A nanobody against GarA, one replacement at a time

The binder covers a patch of the bacterial glycogen accumulation regulator GarA made of short strands and neighboring loops, where hydrophobic side chains lie among acidic ones. The binder is a nanobody, and both chains are numbered sequentially, without an antibody numbering scheme.

Target sequence: MNEYQSSEVETDESRACLVLEDGGRLELTGDEIVIGRMDPLEDIHPDIDLGALGGLEMGVSRRHAAIFLEDEKFSLEDLGSANGTIINRERVQAGDRVTLNEGDVIYLGRFKAVFQASHNDGGSL

Starting binder: EVQLVESGGGVVQPGGSLRLSCVASRIISNLDNAAWYRQTPGNQRDWLATIYRRDLKGYADSVKGRFTVSRDNAKNTVYLQMNSLRPEDTALYYCRDTFRDYWGQGTLVTVSS

Folding the sequences together gives this model.
């Protein structure tokens, strides 16, 4: 148990996630989450490893993108990926940080995911 | 030599709960990236849940809200807590070290009245 955080057993019903094509979900917790493919030989350890989900075949780089949470707003930055990152048909330039909104469709290479800000998204349209 | 050992399977009634364990051998110093799968006869293994290094978690749609993956690094063990079990959850359940691509031999869960 690390110090500091008061609510380590706190349930977070508003937790953001990436929704996969088959309906699966990857939880997004923390202020910076690196997404990519693990490479043990190069000692590369993203926070979310898409390798076991077909990431290599889909063109996911070992350090592909990062999702940030700052001031209750989510954003994504492409970390210099080989095959690029697309959000809602618009390419994200490497190093640019783009705001993520509920329902945004993200491609990491060919790996598709949909961003959900929360289970009960306060922006309910 | 290098092994993942699942346990905790059994027979349970619909609506019941089971907790599966996956213990890694001492040679696997930790289960940084571990996942649970299940398989019914004649079908491919279905992904259920993954736990990543910073305790980030992923769940398949079919089990979200009913299954919870967790880890105890001191025991080199990953758990799958299964609640509100249904007959369609009957399967052989596997643990996988996704970093090293090792699989356990599985533990059988049967949900029937």

At the start, the binder's CDR2 loop runs along the target's Arg25 and Glu27 and reaches Asp47, Ile48 and Asp49, while CDR3 meets the target's Met38, Pro40 and His45. Every structure and effect described here is computed rather than measured.

Bearing the F99M substitution, the binder is predicted to bind the target far less strongly. Phe99, in CDR3, rests against the target's Met38, Pro40 and His45, and with methionine there is no reliable pose. This design may not tolerate a flexible chain in place of the ring, so Phe99 stays.

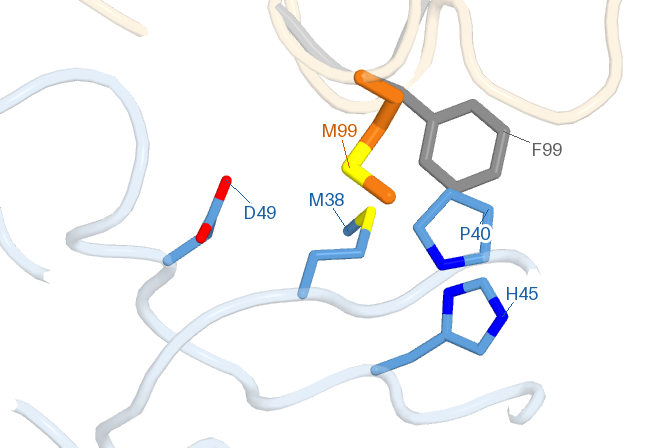
F99M overlaid on the earlier design's pose near Met38, Pro40 and His45, with the old side chain gray, the new one orange and target residues blue. Each close-up shows one of several predicted models, with close polar atoms joined by dashes; a bond that most other predictions lack is treated as absent in the text.

The thing to know about R54K is that it strengthens the predicted interaction with the target. In CDR2, Arg54 forms a salt bridge with the target's Asp47 and a hydrogen bond to the backbone of Glu32. Lysine keeps the salt bridge and the packing on Asp47 but lacks the hydrogen bond in this model, so the contacts do not explain the gain. R54K is carried forward.

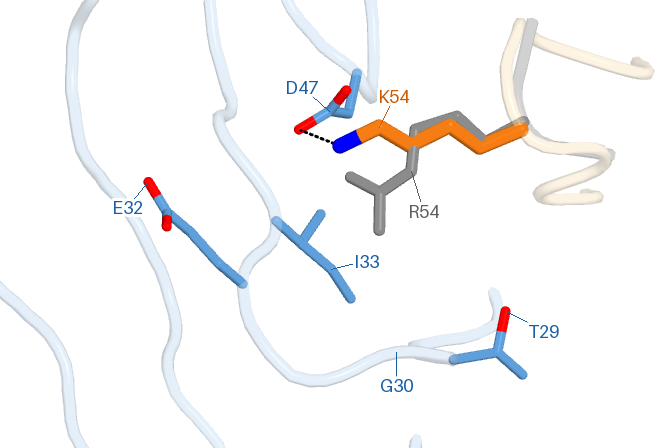
R54K with the target's Glu32, Ile33 and Asp47.

If you make K57T in this binder, predicted binding drops sharply. Lys57, in CDR2, pairs with the target's Glu27 through a backbone hydrogen bond. Threonine could in principle do the same, yet the mutant has no dependable pose. Losing a positive charge near the glutamate may matter, though the contacts do not show this. Lys57 stays.

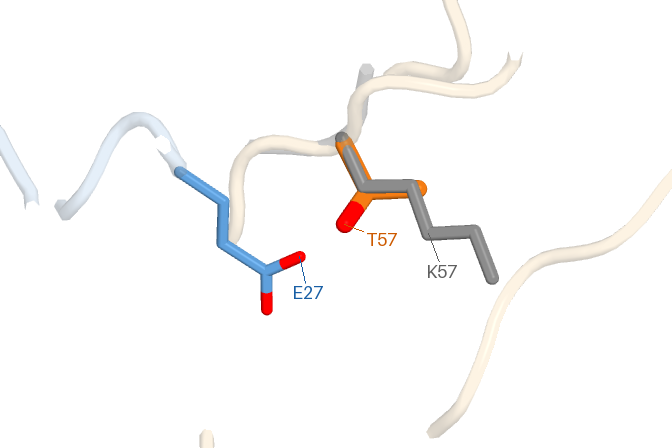
K57T overlaid on the earlier design's pose beside the target's Glu27.

Against the best design so far, the R53K mutant roughly ties on predicted affinity. Arg53 of CDR2 lies against the target's His45. Lysine makes no consistent contact, while the binder's Leu56 picks up the target's Ile48. The arginine's contact seems dispensable here, but the replacement brings no gain and is not kept.

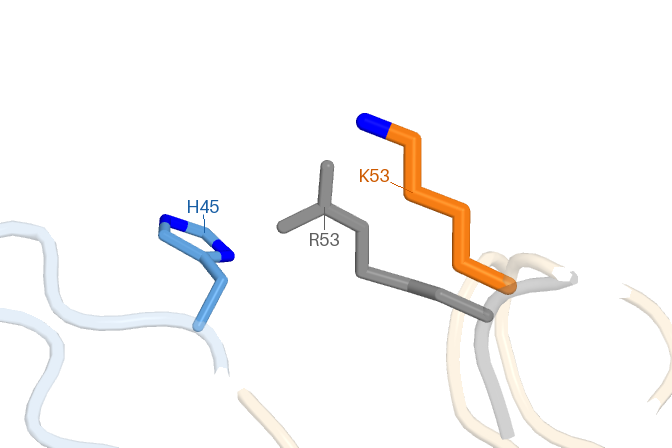
R53K beside the target's His45.

Against the best design so far, R96L is predicted to leave binding about unchanged. Arg96, in CDR3, only grazes the target's Ala52, and leucine has no lasting contact. The binder's Arg53 gains a hydrogen bond to the backbone of the target's His45, without evident benefit. Position 96 appears peripheral, and the arginine remains.

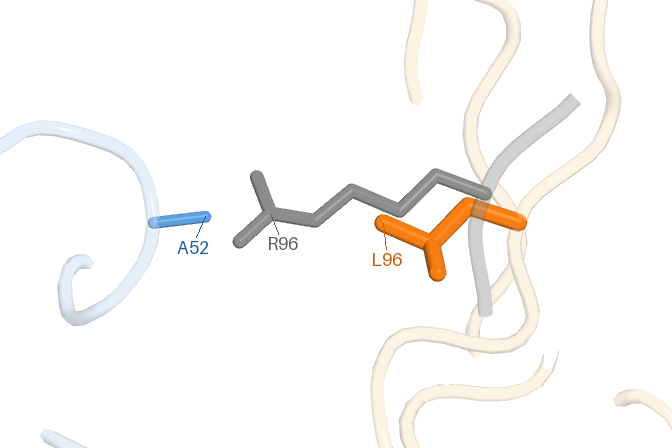
R96L near the target's Ala52.

Following L56E, the binder is expected to bind much less tightly. Leu56, in CDR2, nestles among the target's Leu28, Thr29, Ile33 and Asp47, and the mutant cannot be placed with confidence. Glutamate would bring a negative charge into a partly hydrophobic spot next to Asp47, a plausible source of repulsion. The replacement is dropped.

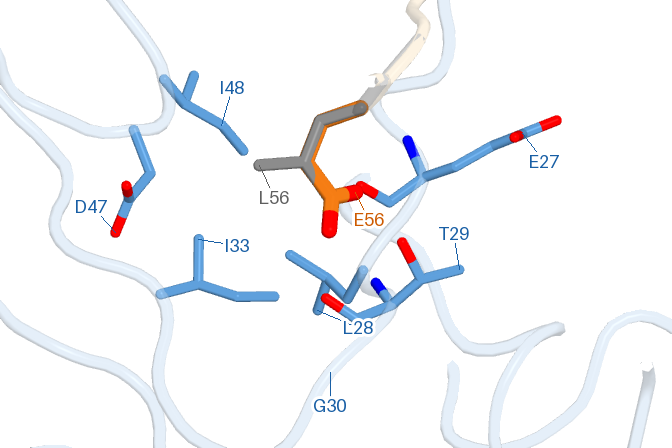
L56E overlaid on the earlier design's pose among the target's Leu28, Thr29, Ile33 and Asp47.

Bearing Y52L, the binder is predicted to bind far less strongly. Tyr52 of CDR2 lies against the target's Ile48 and Asp49, and with leucine no convincing pose emerges. Leucine is hydrophobic but shorter and not flat, which suggests that the ring's shape matters. Tyr52 stays.

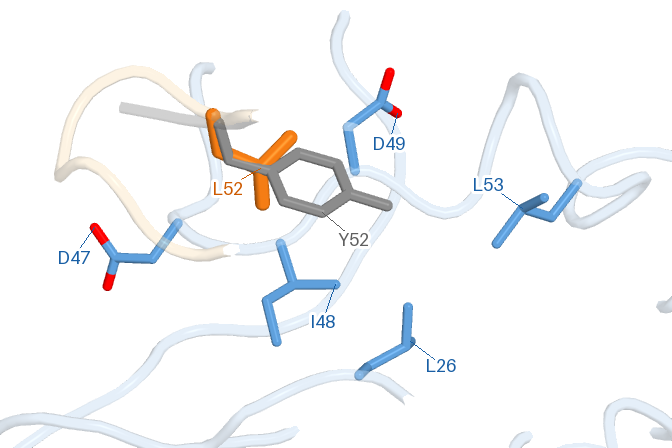
Y52L overlaid on the earlier design's pose near the target's Ile48 and Asp49.

The thing to know about Y59D is that it greatly weakens the modelled interaction. Tyr59, in CDR2, makes a backbone hydrogen bond with the target's Arg25, while the mutant has no trustworthy pose. Aspartate has the same backbone atoms, so the cause may be its weak preference for extended strands or its charge near the target's Glu27. Tyr59 is retained.

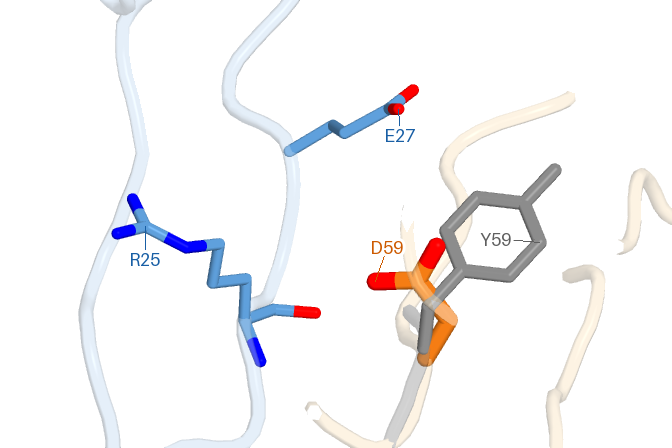
Y59D overlaid on the earlier design's pose beside the target's Arg25 and Glu27.

If you make L56F, predicted binding falls steeply. Leucine fits against the target's Leu28, Thr29, Ile33 and Asp47, but phenylalanine yields no reliable pose. The ring is probably too bulky for this space, so being hydrophobic is not enough. The replacement is discarded.

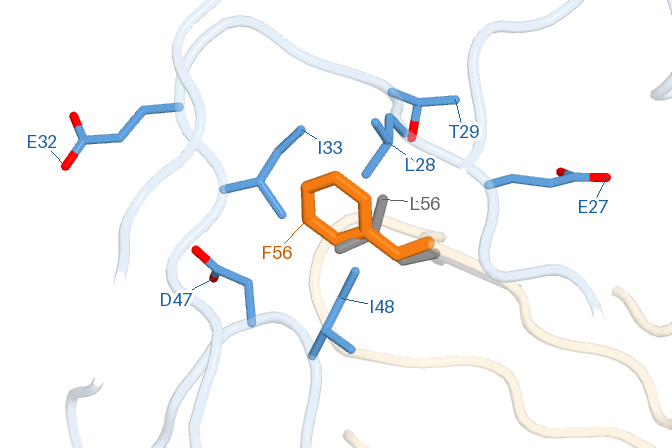
L56F among the target's Leu28, Thr29, Ile33 and Asp47.

Against the best design so far, the F99L mutant loses heavily on predicted affinity. Phenylalanine covers the target's Met38, Pro40 and His45, whereas leucine leaves the pose uncertain. As with methionine, a hydrophobic side chain without a ring does not substitute in this design. Phe99 stays.

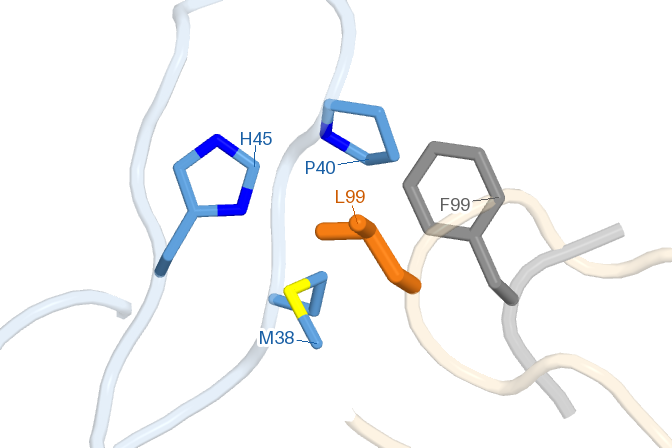
F99L with the target's Met38, Pro40 and His45.

Against the best design so far, F99H is predicted to make a much poorer binder. Histidine keeps a ring where Phe99 meets the target's Met38, Pro40 and His45, but again no dependable pose results. Its smaller, more polar ring may suit methionine and proline less well. It is not kept.

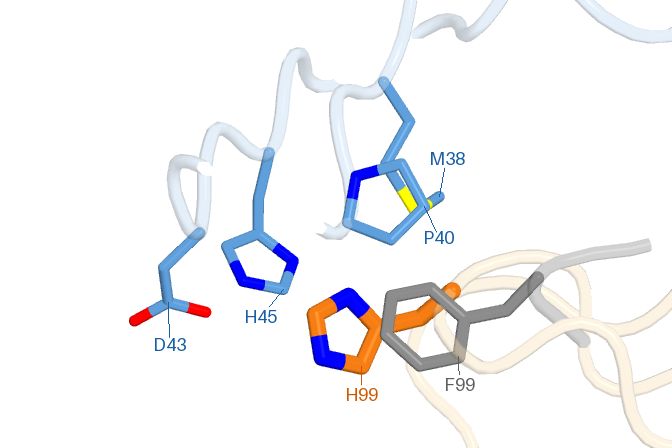
F99H near the target's Met38, Pro40, Asp43 and His45.

Following F99Y, the binder is expected to bind more tightly. Tyrosine touches the target's Met38, Pro40 and His45 just as phenylalanine does. It preserves the six-membered ring and adds a hydroxyl, but no new hydrogen bond appears, so the source of the gain is unclear. F99Y joins R54K in the best design so far.

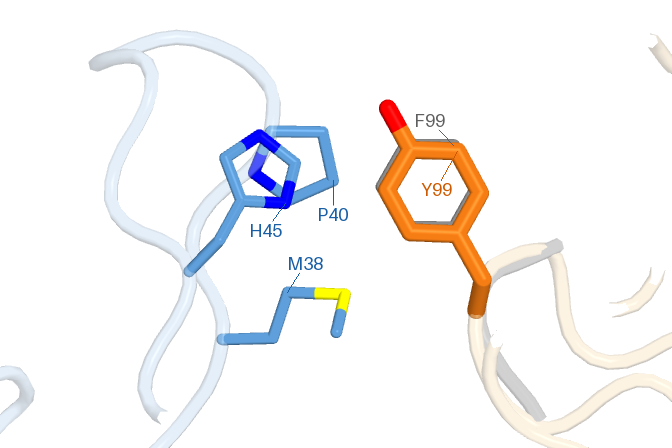
F99Y with the target's Met38, Pro40 and His45.

Bearing L56N, the binder is predicted to bind more strongly. Asparagine gives up leucine's packing on the target's Leu28, Thr29, Ile33 and Asp47, and instead hydrogen bonds to the backbone of Thr29 and touches Ile48. It is close to leucine in size and uncharged, which may be why it fits where glutamate and phenylalanine do not.

The effect spreads beyond position 56. In the binder's CDR1, Asp32 now touches the target's His45 and Asn33 hydrogen bonds to it, while the binder's Arg53 pairs backbone to backbone with the target's Asp47. The gain may therefore reflect a resettling of the interface. L56N is carried forward.

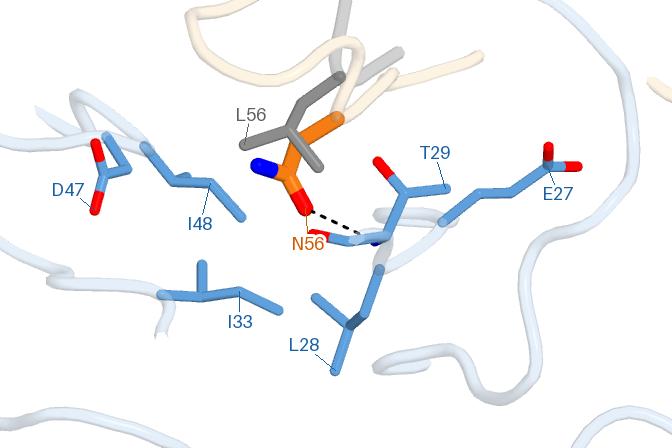
L56N among the target's Leu28, Thr29, Ile33, Asp47 and Ile48.

The thing to know about Y52F is that it leaves the predicted interaction about the same. Phenylalanine lies against the target's Ile48 and Asp49 as tyrosine does, though the CDR1 contacts with His45 disappear. Together with Y52L, tested on an earlier design, this suggests that the ring matters more than the hydroxyl. Tyr52 remains.

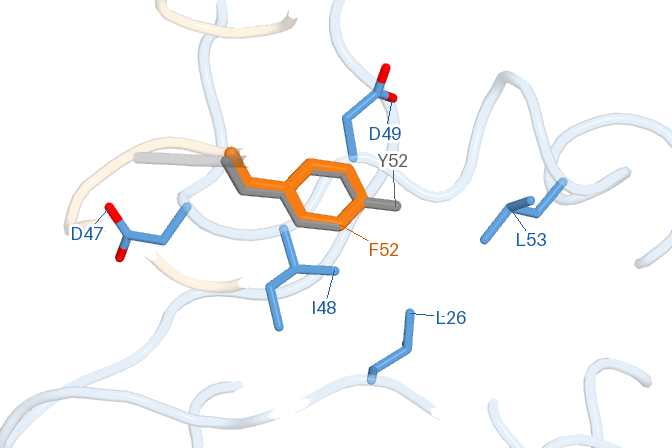
Y52F near the target's Leu26, Ile48 and Asp49.

If you make Y99V, predicted binding stays roughly put. Valine still touches the target's Met38 and Pro40 but loses His45, as do the binder's Asp32 and Asn33, while its Arg53 gains a salt bridge with the target's Asp47. A ring at 99 is thus not always required. Perhaps the design with Asn56 depends less on this position, but valine is untested without Asn56, so that remains an inference. Tyr99 stays.

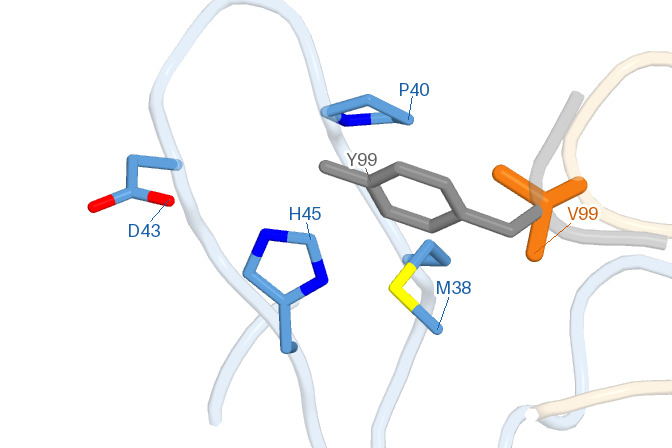
Y99V with the target's Met38, Pro40 and His45.

Against the best design so far, the D55E mutant about ties on predicted affinity. Asp55, in CDR2, hydrogen bonds to the target's Thr29 through its own backbone, and glutamate does likewise. That bond seems indifferent to the slightly longer side chain. Asp55 is retained.

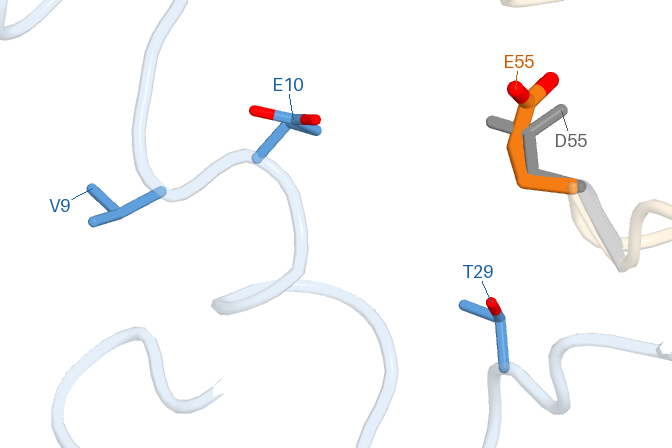
D55E near the target's Val9, Glu10 and Thr29.

The best design overall is R54K+L56N+F99Y. It is predicted to bind far better than the starting nanobody, and its interface is modelled with confidence. In that model, Lys54 also makes the hydrogen bond to the backbone of the target's Glu32 that arginine makes at the start.

Final binder: EVQLVESGGGVVQPGGSLRLSCVASRIISNLDNAAWYRQTPGNQRDWLATIYRKDNKGYADSVKGRFTVSRDNAKNTVYLQMNSLRPEDTALYYCRDTYRDYWGQGTLVTVSS

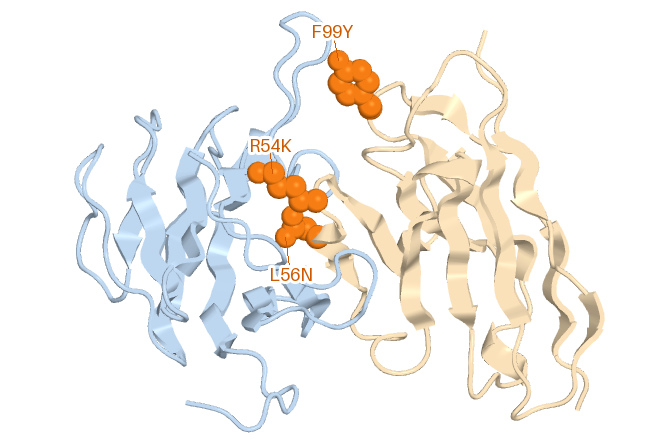
The final complex, with the target pale blue, the binder pale orange and the side chains that differ from the start as orange spheres.

For this target, the predictions favor a binder whose CDR2 carries most of the interface, with backbone hydrogen bonds from positions 59, 57, 55 and 53 to the target's Arg25, Glu27, Thr29 and Asp47. They favor keeping Tyr59 and Lys57, an aromatic ring at 52 against the target's Ile48 and Asp49, lysine at 54 to pair with Asp47, and a compact, neutral asparagine at 56 to reach the backbone of Thr29. At 99, tyrosine is favored against the target's Met38, Pro40 and His45, although valine does about as well once Asn56 is present. Positions 53, 55 and 96 tolerate the replacements tried.

The predictions argue against negative charge or bulk at 56, leucine at 52, threonine at 57, aspartate at 59, and methionine, leucine or histidine at 99, with the caution that all of these are tested in designs that still have Leu56 as their starting point.